The target is a SET domain-containing protein from Bacteroidota, possibly just one domain of it. The binder is a 70-residue minibinder with three helices.

Target sequence: MGTLLEIIQSPLHGKGVFATRNITRGEQLVTSHMVLVHVNENLPEVLATLQFPWTEEYDAICISDAGSFFNHSSQPNAKVDERDFENLIQTFVAKTDILKGTEITIYYNDAFEDFVNNF

Starting binder sequence: RLSRSVYAVAKDLMMRIDRLSKPQAERSIRILKKALEEGDTEDADAIRKFIEMLEEHMGIDLSFLRELLQ

Here is the predicted structure of the unmutated complex.
């Protein structure tokens, strides 16, 4: 299983997550172990771009696997299936069938979606 | 579309605008300043909007960034 996903340059933005084989809807993509960072922490820019909101007081970063590298799409083919706040785990699953070589994307939120669609 | 730096700022601002912390705002400002200094003018309209949002939300003067857009 070791290479279901690969992280490479994306035509959408920066690096992205790509399927290395065909993936069936509902298949678990990765279980990411998250590192929490308080929103008041002053992070280096290279780490800050990998943050996603976790709670009101903490952001979360994953650098050990694909967990922080999913890009946004209006028509995502993946989603966060479960967040385990006690164990700091976030599981991503395929929302649709995903063909080999396709970028795997999630939906961030409506504010981000509205903004990127205008620029 | 958007450059990598401007996209990162969009993530910070659009995903948490009502609860943007001072360190997060300062990070966004540094990213925008660097992008403008490196000649990233392709995203000028987006950067202008971000400057306005940061000024309003934080109550600060970012005219030095607007000058870099000129």
């Amino acid at each position: 299983m070791g290479t279901l996903l690969e992280i490479i340059q994306s035509p959408l933005h920066g690096k992205g997550v790509f399927a290395t084989r065909n993936i069936t809807r509902g298949e678990q993509l990765v279980t990411s172990h998250m590192v929490l960072v308080h929103v008041n922490e002053n992070l280096p820019e290279v780490l800050a771009t990998l943050q996603f909101p976790w709670t009101e007081e903490y952001d979360a970063i994953c650098i050990s696997d694909a967990g922080s590298f999913f890009n946004h799409s209006s028509q995502p083919n993946a989603k966060v299936d479960e967040r385990d706040f006690e164990n700091l785990i976030q599981t991503f699953v395929a929302k649709t069938d995903i063909l080999k070589g396709t970028e795997i994307t999630i939906y961030y939120n409506d504010a981000f979606e509205d903004f990127v669609n205008n620029f | 579309r958007l450059s990598r730096s401007v996209y990162a700022v969009a993530k910070d601002l659009m995903m948490r605008i009502d609860r943007l912390s001072k360190p997060q705002a300062e990070r966004s400002i540094r990213i925008l300043k660097k992008a403008l200094e490196e000649g990233d003018t392709e995203d000028a309209d987006a950067i202008r909007k971000f400057i306005e949002m940061l000024e309003e939300h934080m109550g600060i003067d970012l005219s030095f960034l607007r000058e870099l857009l000129q």

The target's site includes an aromatic stretch (Y108, F112, F115 and F119), a loop carrying F52 and P53, and the acidic residues E45, E56 and D59. Every structure and outcome here is a computational prediction, with no experimental check. Each variant edits the current lead, initially the starting binder, and is compared with it.

## Variant 1

Q: Any predicted binding benefit from L to F at position 2, R to G at 4, Y to R at 7 and F to V at 50?

A: None, the set is a predicted liability. In the lead, binder L2 and F50 rest against the target's F115, Y7 against its H13 and F112, and R4's backbone hydrogen-bonds to H13. The variant cannot be placed reliably, so its contacts are unknown. Thinner hydrophobic cover is a plausible cause.

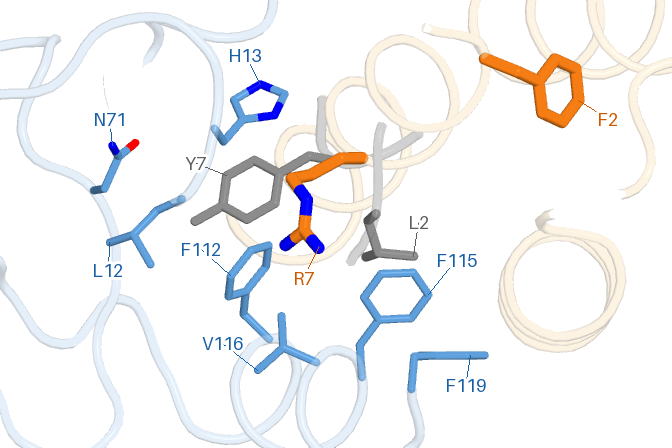
Y to R at 7 and L to F at 2 near target H13, F112, F115 and F119, with old side chains gray, new ones orange and target residues blue. Dashes in these pictures mark polar contacts in a single prediction; some don't hold up in repeat predictions, and the text doesn't count them.

## Variant 2

Q: Tighter or looser predicted binding after D to N at position 12 and K to F at 49?

A: Much tighter, the model says, and this becomes the current lead. Position 49, in the third helix, meets the target's F115 and F119 before and after, but a ring probably suits those rings better than a charged lysine. Position 12 only grazes the target either way. Binder R16 also gains contacts with target V39, P53 and T55.

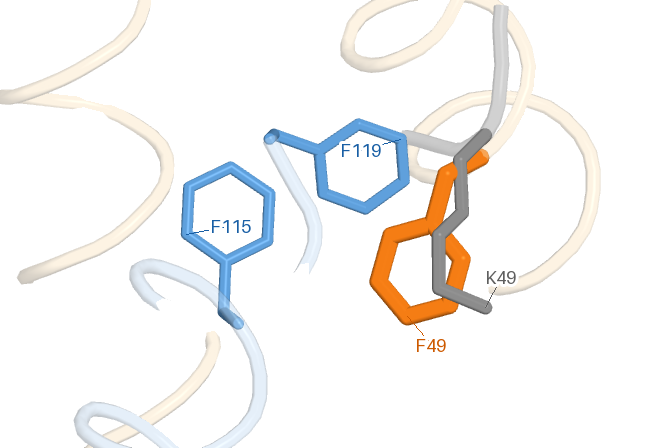
K to F at 49 beside target F115 and F119.

## Variant 3

Q: True or false: A to L at position 10, R to N at 30 and A to S at 46 would boost predicted affinity.

A: False; predicted affinity drops sharply, and no dependable binding arrangement emerges. Both alanines lie against the target's F115, where leucine may be too bulky and serine too polar. Binder R30 had supplied a hydrogen bond to target N42.

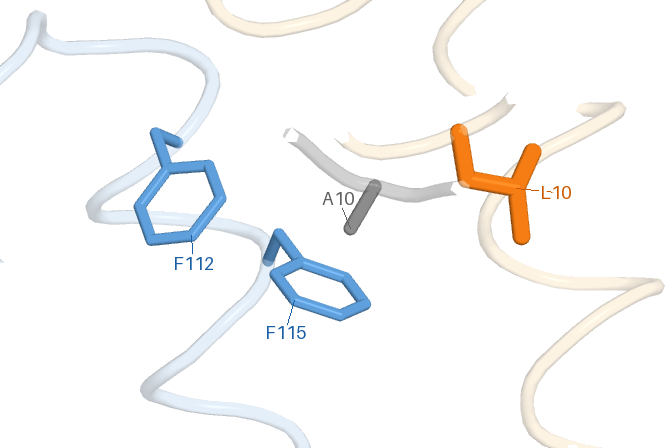
A to L at 10 beside target F112 and F115.

## Variant 4

Q: Is modelled binding lower or higher after K to E at position 11, M to L at 15, R to V at 16 and F to L at 50?

A: Far lower in the model, which cannot settle on a placement. In the lead, binder M15 and F50 cover target aromatics, K11 hydrogen-bonds to the target's T49 backbone, and R16 bonds to the T55 and Y58 backbones while pairing with D59. Neither glutamate nor valine can copy those positively charged side chains, making them the likelier culprits.

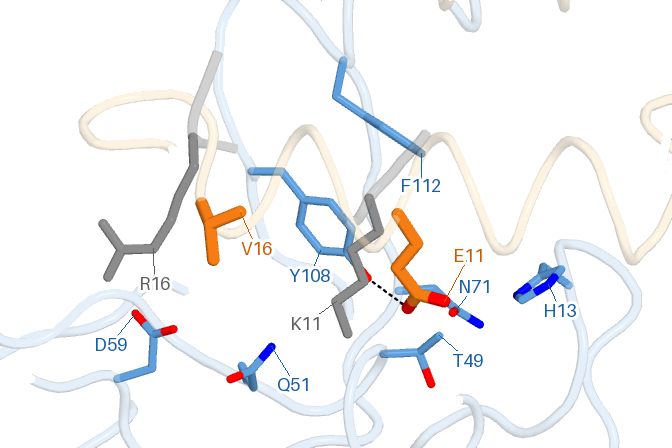
K to E at 11 and R to V at 16 near target T49, D59 and Y108.

## Variant 5

Q: Is the variant with K to R at position 34 and F to L at 50 predicted to bind worse than the current lead?

A: No, it is predicted to be about equivalent, and the lead stays. In the second helix, arginine forms a salt bridge to the target's E45 that lysine did not. Leucine keeps the contact with target F115, suggesting position 50 needs no ring.

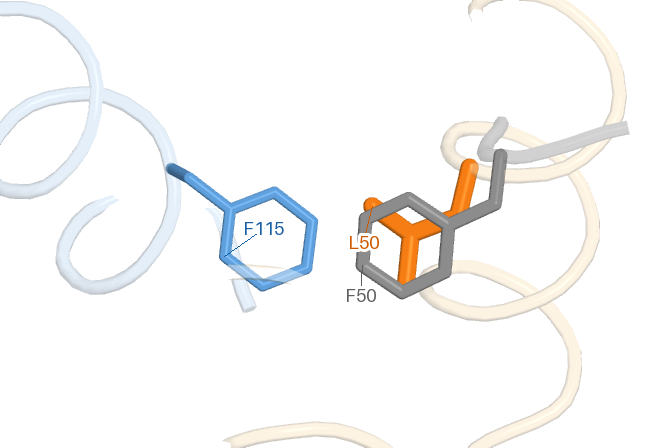
F to L at 50 beside target F115.

## Variant 6

Q: Do M to K at position 14 and R to K at 27 reduce predicted affinity?

A: Yes, predicted affinity falls steeply, leaving the binder's placement uncertain. Binder M14 nestles among the target's A111, F112 and F115, where burying a charge is probably costly. Lysine at 27 may also miss arginine's hydrogen bond to the target's E41 backbone.

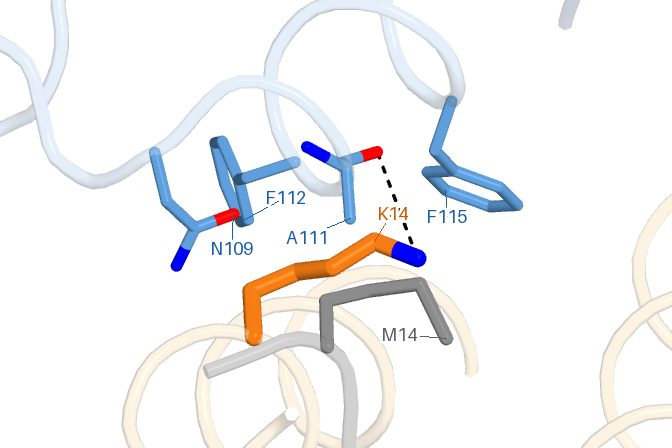
M to K at 14 among target N109, A111, F112 and F115.

## Variant 7

Q: Any predicted benefit from A to K at position 10, R to F at 30, I to M at 31 and F to L at 49?

A: None. They are a heavy predicted liability, with no trustworthy complex to inspect. Lysine would put bulk and charge where alanine meets the target's F112 and F115. The other edits disturb contacts with target N42, E45 and F119, so blame cannot be assigned.

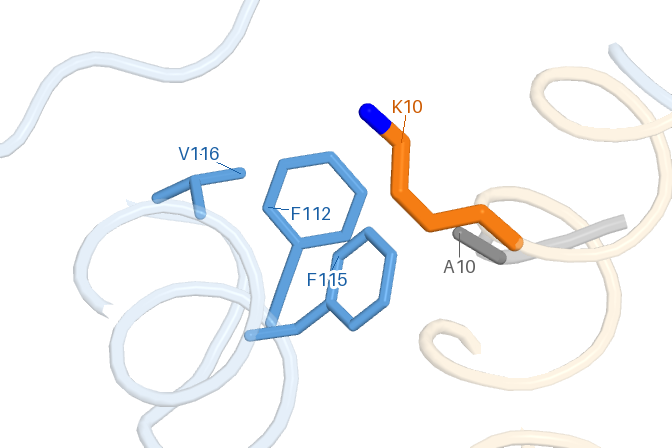
A to K at 10 near target F112, F115 and V116.

## Variant 8

Q: Tighter or looser in the model after Y to I at position 7 and R to E at 30?

A: Looser, by prediction. Isoleucine keeps tyrosine's contact with the target's H13 but misses F112. Glutamate loses the hydrogen bond to target N42 and may be unwelcome near acidic E45. Binder R19 also loses its salt bridge to target E56.

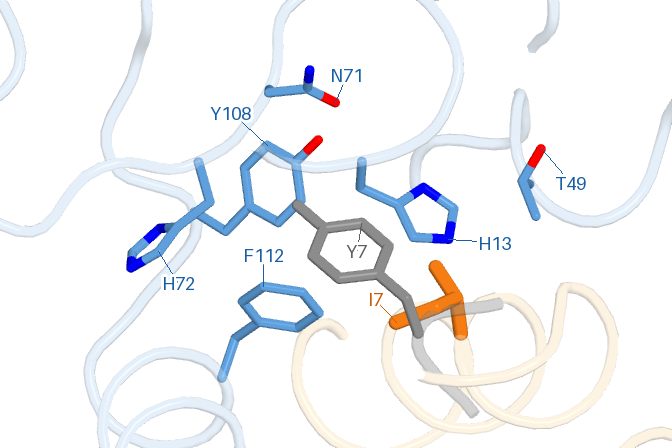
Y to I at 7 near target H13 and F112.

## Variant 9

Q: True or false: L to F at position 2 and M to I at 15 would raise computed affinity.

A: False; computed affinity goes down. Position 2 keeps its partners, the target's F115 and F119. Isoleucine at 15 retains target P53 and Y108 and adds a backbone hydrogen bond to N109, but loses F52, perhaps because it branches so near the backbone.

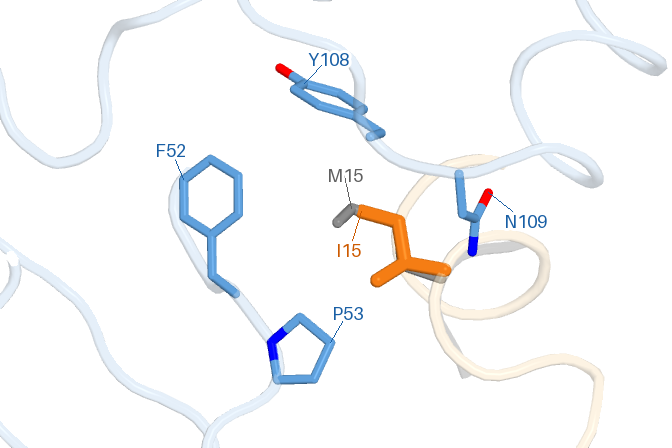
M to I at 15 near target F52, P53, Y108 and N109.

## Variant 10

Q: Is predicted binding lower or higher after M to L at position 15, K to R at 34, D to P at 45 and F to L at 50?

A: Higher, as modelled, and all four carry forward into the current lead. The edits at 34 and 50 repeat their contacts from the neutral variant 5, which points toward the other two. Leucine at 15 preserves contact with the target's F52, P53 and Y108. Proline at 45 still touches target F119, and may suit that ring better than charged aspartate.

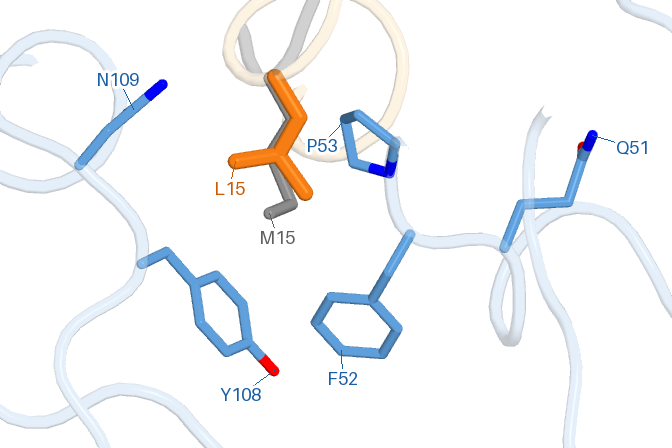
M to L at 15 beside target F52, P53 and Y108.

## Variant 11

Q: With R to K at position 1, A to V at 10, K to E at 11 and R to F at 34, is predicted binding worse?

A: Yes, it is predicted to be much worse. Glutamate at 11 loses the target's T49, F52 and Y108, keeping only F112, and phenylalanine at 34 forfeits the salt bridge to target E45. Valine at 10 adds contact with target F112, while position 1 stays uninvolved.

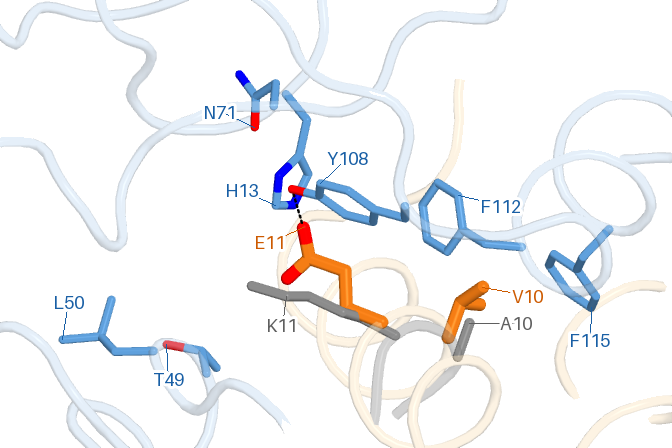
K to E at 11 and A to V at 10 near target T49, Y108, F112 and F115.

## Variant 12

Q: Do R to N at position 1, N to K at 12 and L to H at 15 reduce modelled affinity?

A: Yes, modelled affinity seems to decrease. Histidine at 15 keeps the target's P53 but loses F52 and Y108, suggesting it is too polar for this spot. Position 12 switches its hydrogen bond from the target's A48 backbone to V39's, and position 1 makes only glancing contact.

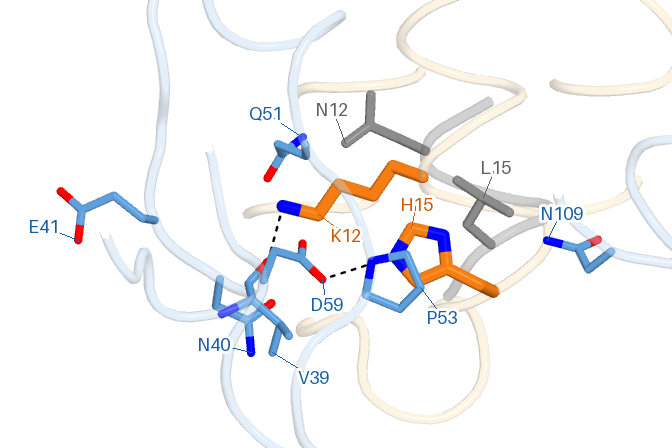
L to H at 15 and N to K at 12 near target V39, Q51 and P53.

## Variant 13

Q: Any computed benefit from R to Y at position 16 and F to L at 49?

A: None, the pair is a computed liability. Tyrosine hydrogen-bonds to the target's Q51 and F52 backbones, but gives up arginine's bonds to T55, E56 and Y58 and its salt bridge to D59. Binder R19 switches from target E56 to D59. Leucine at 49 still meets target F115 and F119, though without a ring to stack.

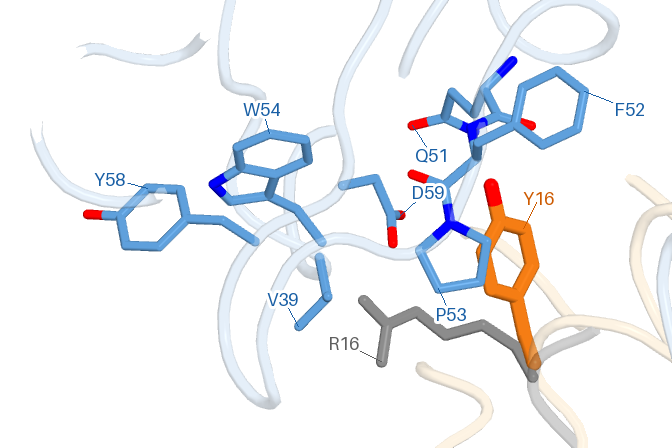
R to Y at 16 near target Q51, F52, P53 and D59.

## Variant 14

Q: Tighter or looser predicted binding after Y to F at position 7 and A to L at 10?

A: Far looser in the prediction. Position 7 keeps the target's H13 and F112, and leucine at 10 adds F112 to its F115 contact. Yet binder L2 and A46 both lose F115, as though leucine props the surfaces apart. The missing tyrosine hydroxyl could also matter.

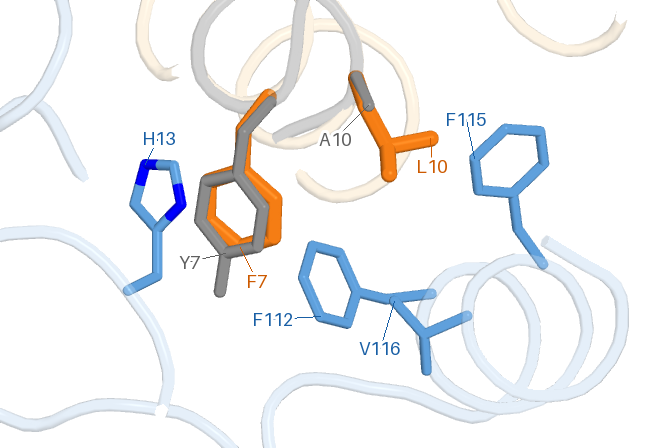
Y to F at 7 and A to L at 10 near target H13, F112 and F115.

## Variant 15

Q: True or false: Q to M at position 24, E to D at 26 and M to V at 53 would boost predicted affinity.

A: True, predicted affinity climbs substantially, making this the current lead. The contacts don't explain why. None of the new residues holds onto the target, and position 24 loses its contacts with target V39 and D59. The only addition is binder P23 touching target E41.

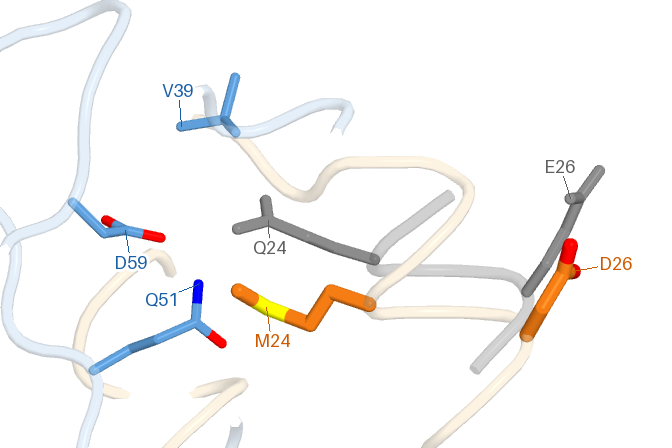
Q to M at 24 and E to D at 26, with target V39, Q51 and D59.

## Variant 16

Q: Is computed binding lower or higher after R to P at position 4, A to I at 8, R to P at 27 and F to K at 49?

A: Much lower, as computed. Both prolines fall in helices, which they may distort. Position 4 loses its backbone hydrogen bond to the target's H13, and position 27 loses target E45 and Q51. Isoleucine at 8 still touches target T49, while lysine returns a charge beside F115 and F119.

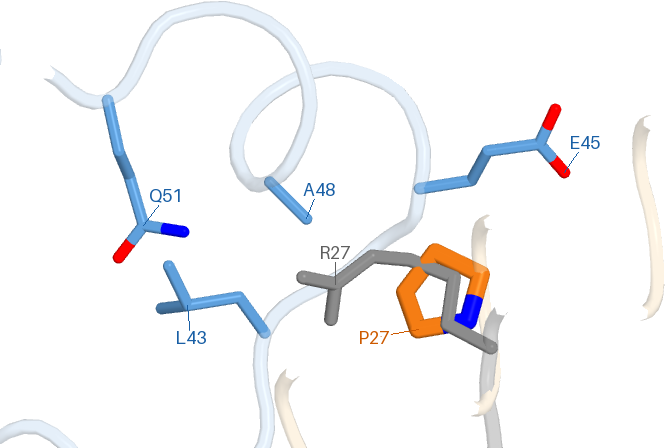
R to P at 27 near target E45, A48 and Q51.

## What this target wants

The best design is variant 15, which includes the edits of variants 2 and 10. It has a confidently modelled interface and is predicted to bind far better than the start.

Final binder sequence: RLSRSVYAVAKNLMLRIDRLSKPMADRSIRILKRALEEGDTEDAPAIRFLIEVLEEHMGIDLSFLRELLQ

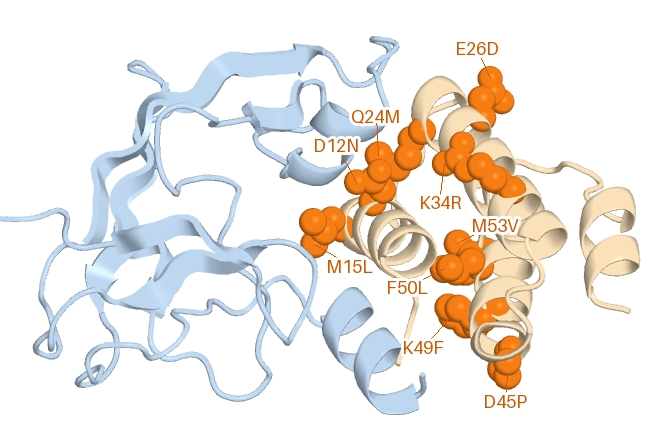
The final complex, with the target pale blue, the binder pale orange and side chains that differ from the start as orange spheres.

Since edits always came in groups, preferences at single positions are inferences. The predictions favor hydrophobic cover for the target's aromatics: binder Y7 and M14 on F112, leucine at 15 against F52, P53 and Y108, phenylalanine at 49 on F115 and F119, and leucine or phenylalanine at 50. Alanine looks best at 10, where every larger residue tried belongs to a much weaker predicted binder.

Around that core, they favor long, positive side chains: binder K11 reaching the target's T49 backbone, R16 pairing with D59, R19 with E56, and R27, R30 and R34 near E45. They argue against charge at 14 or 49, glutamate at 11 or 30, isoleucine or histidine at 15, and proline at 4 or 27.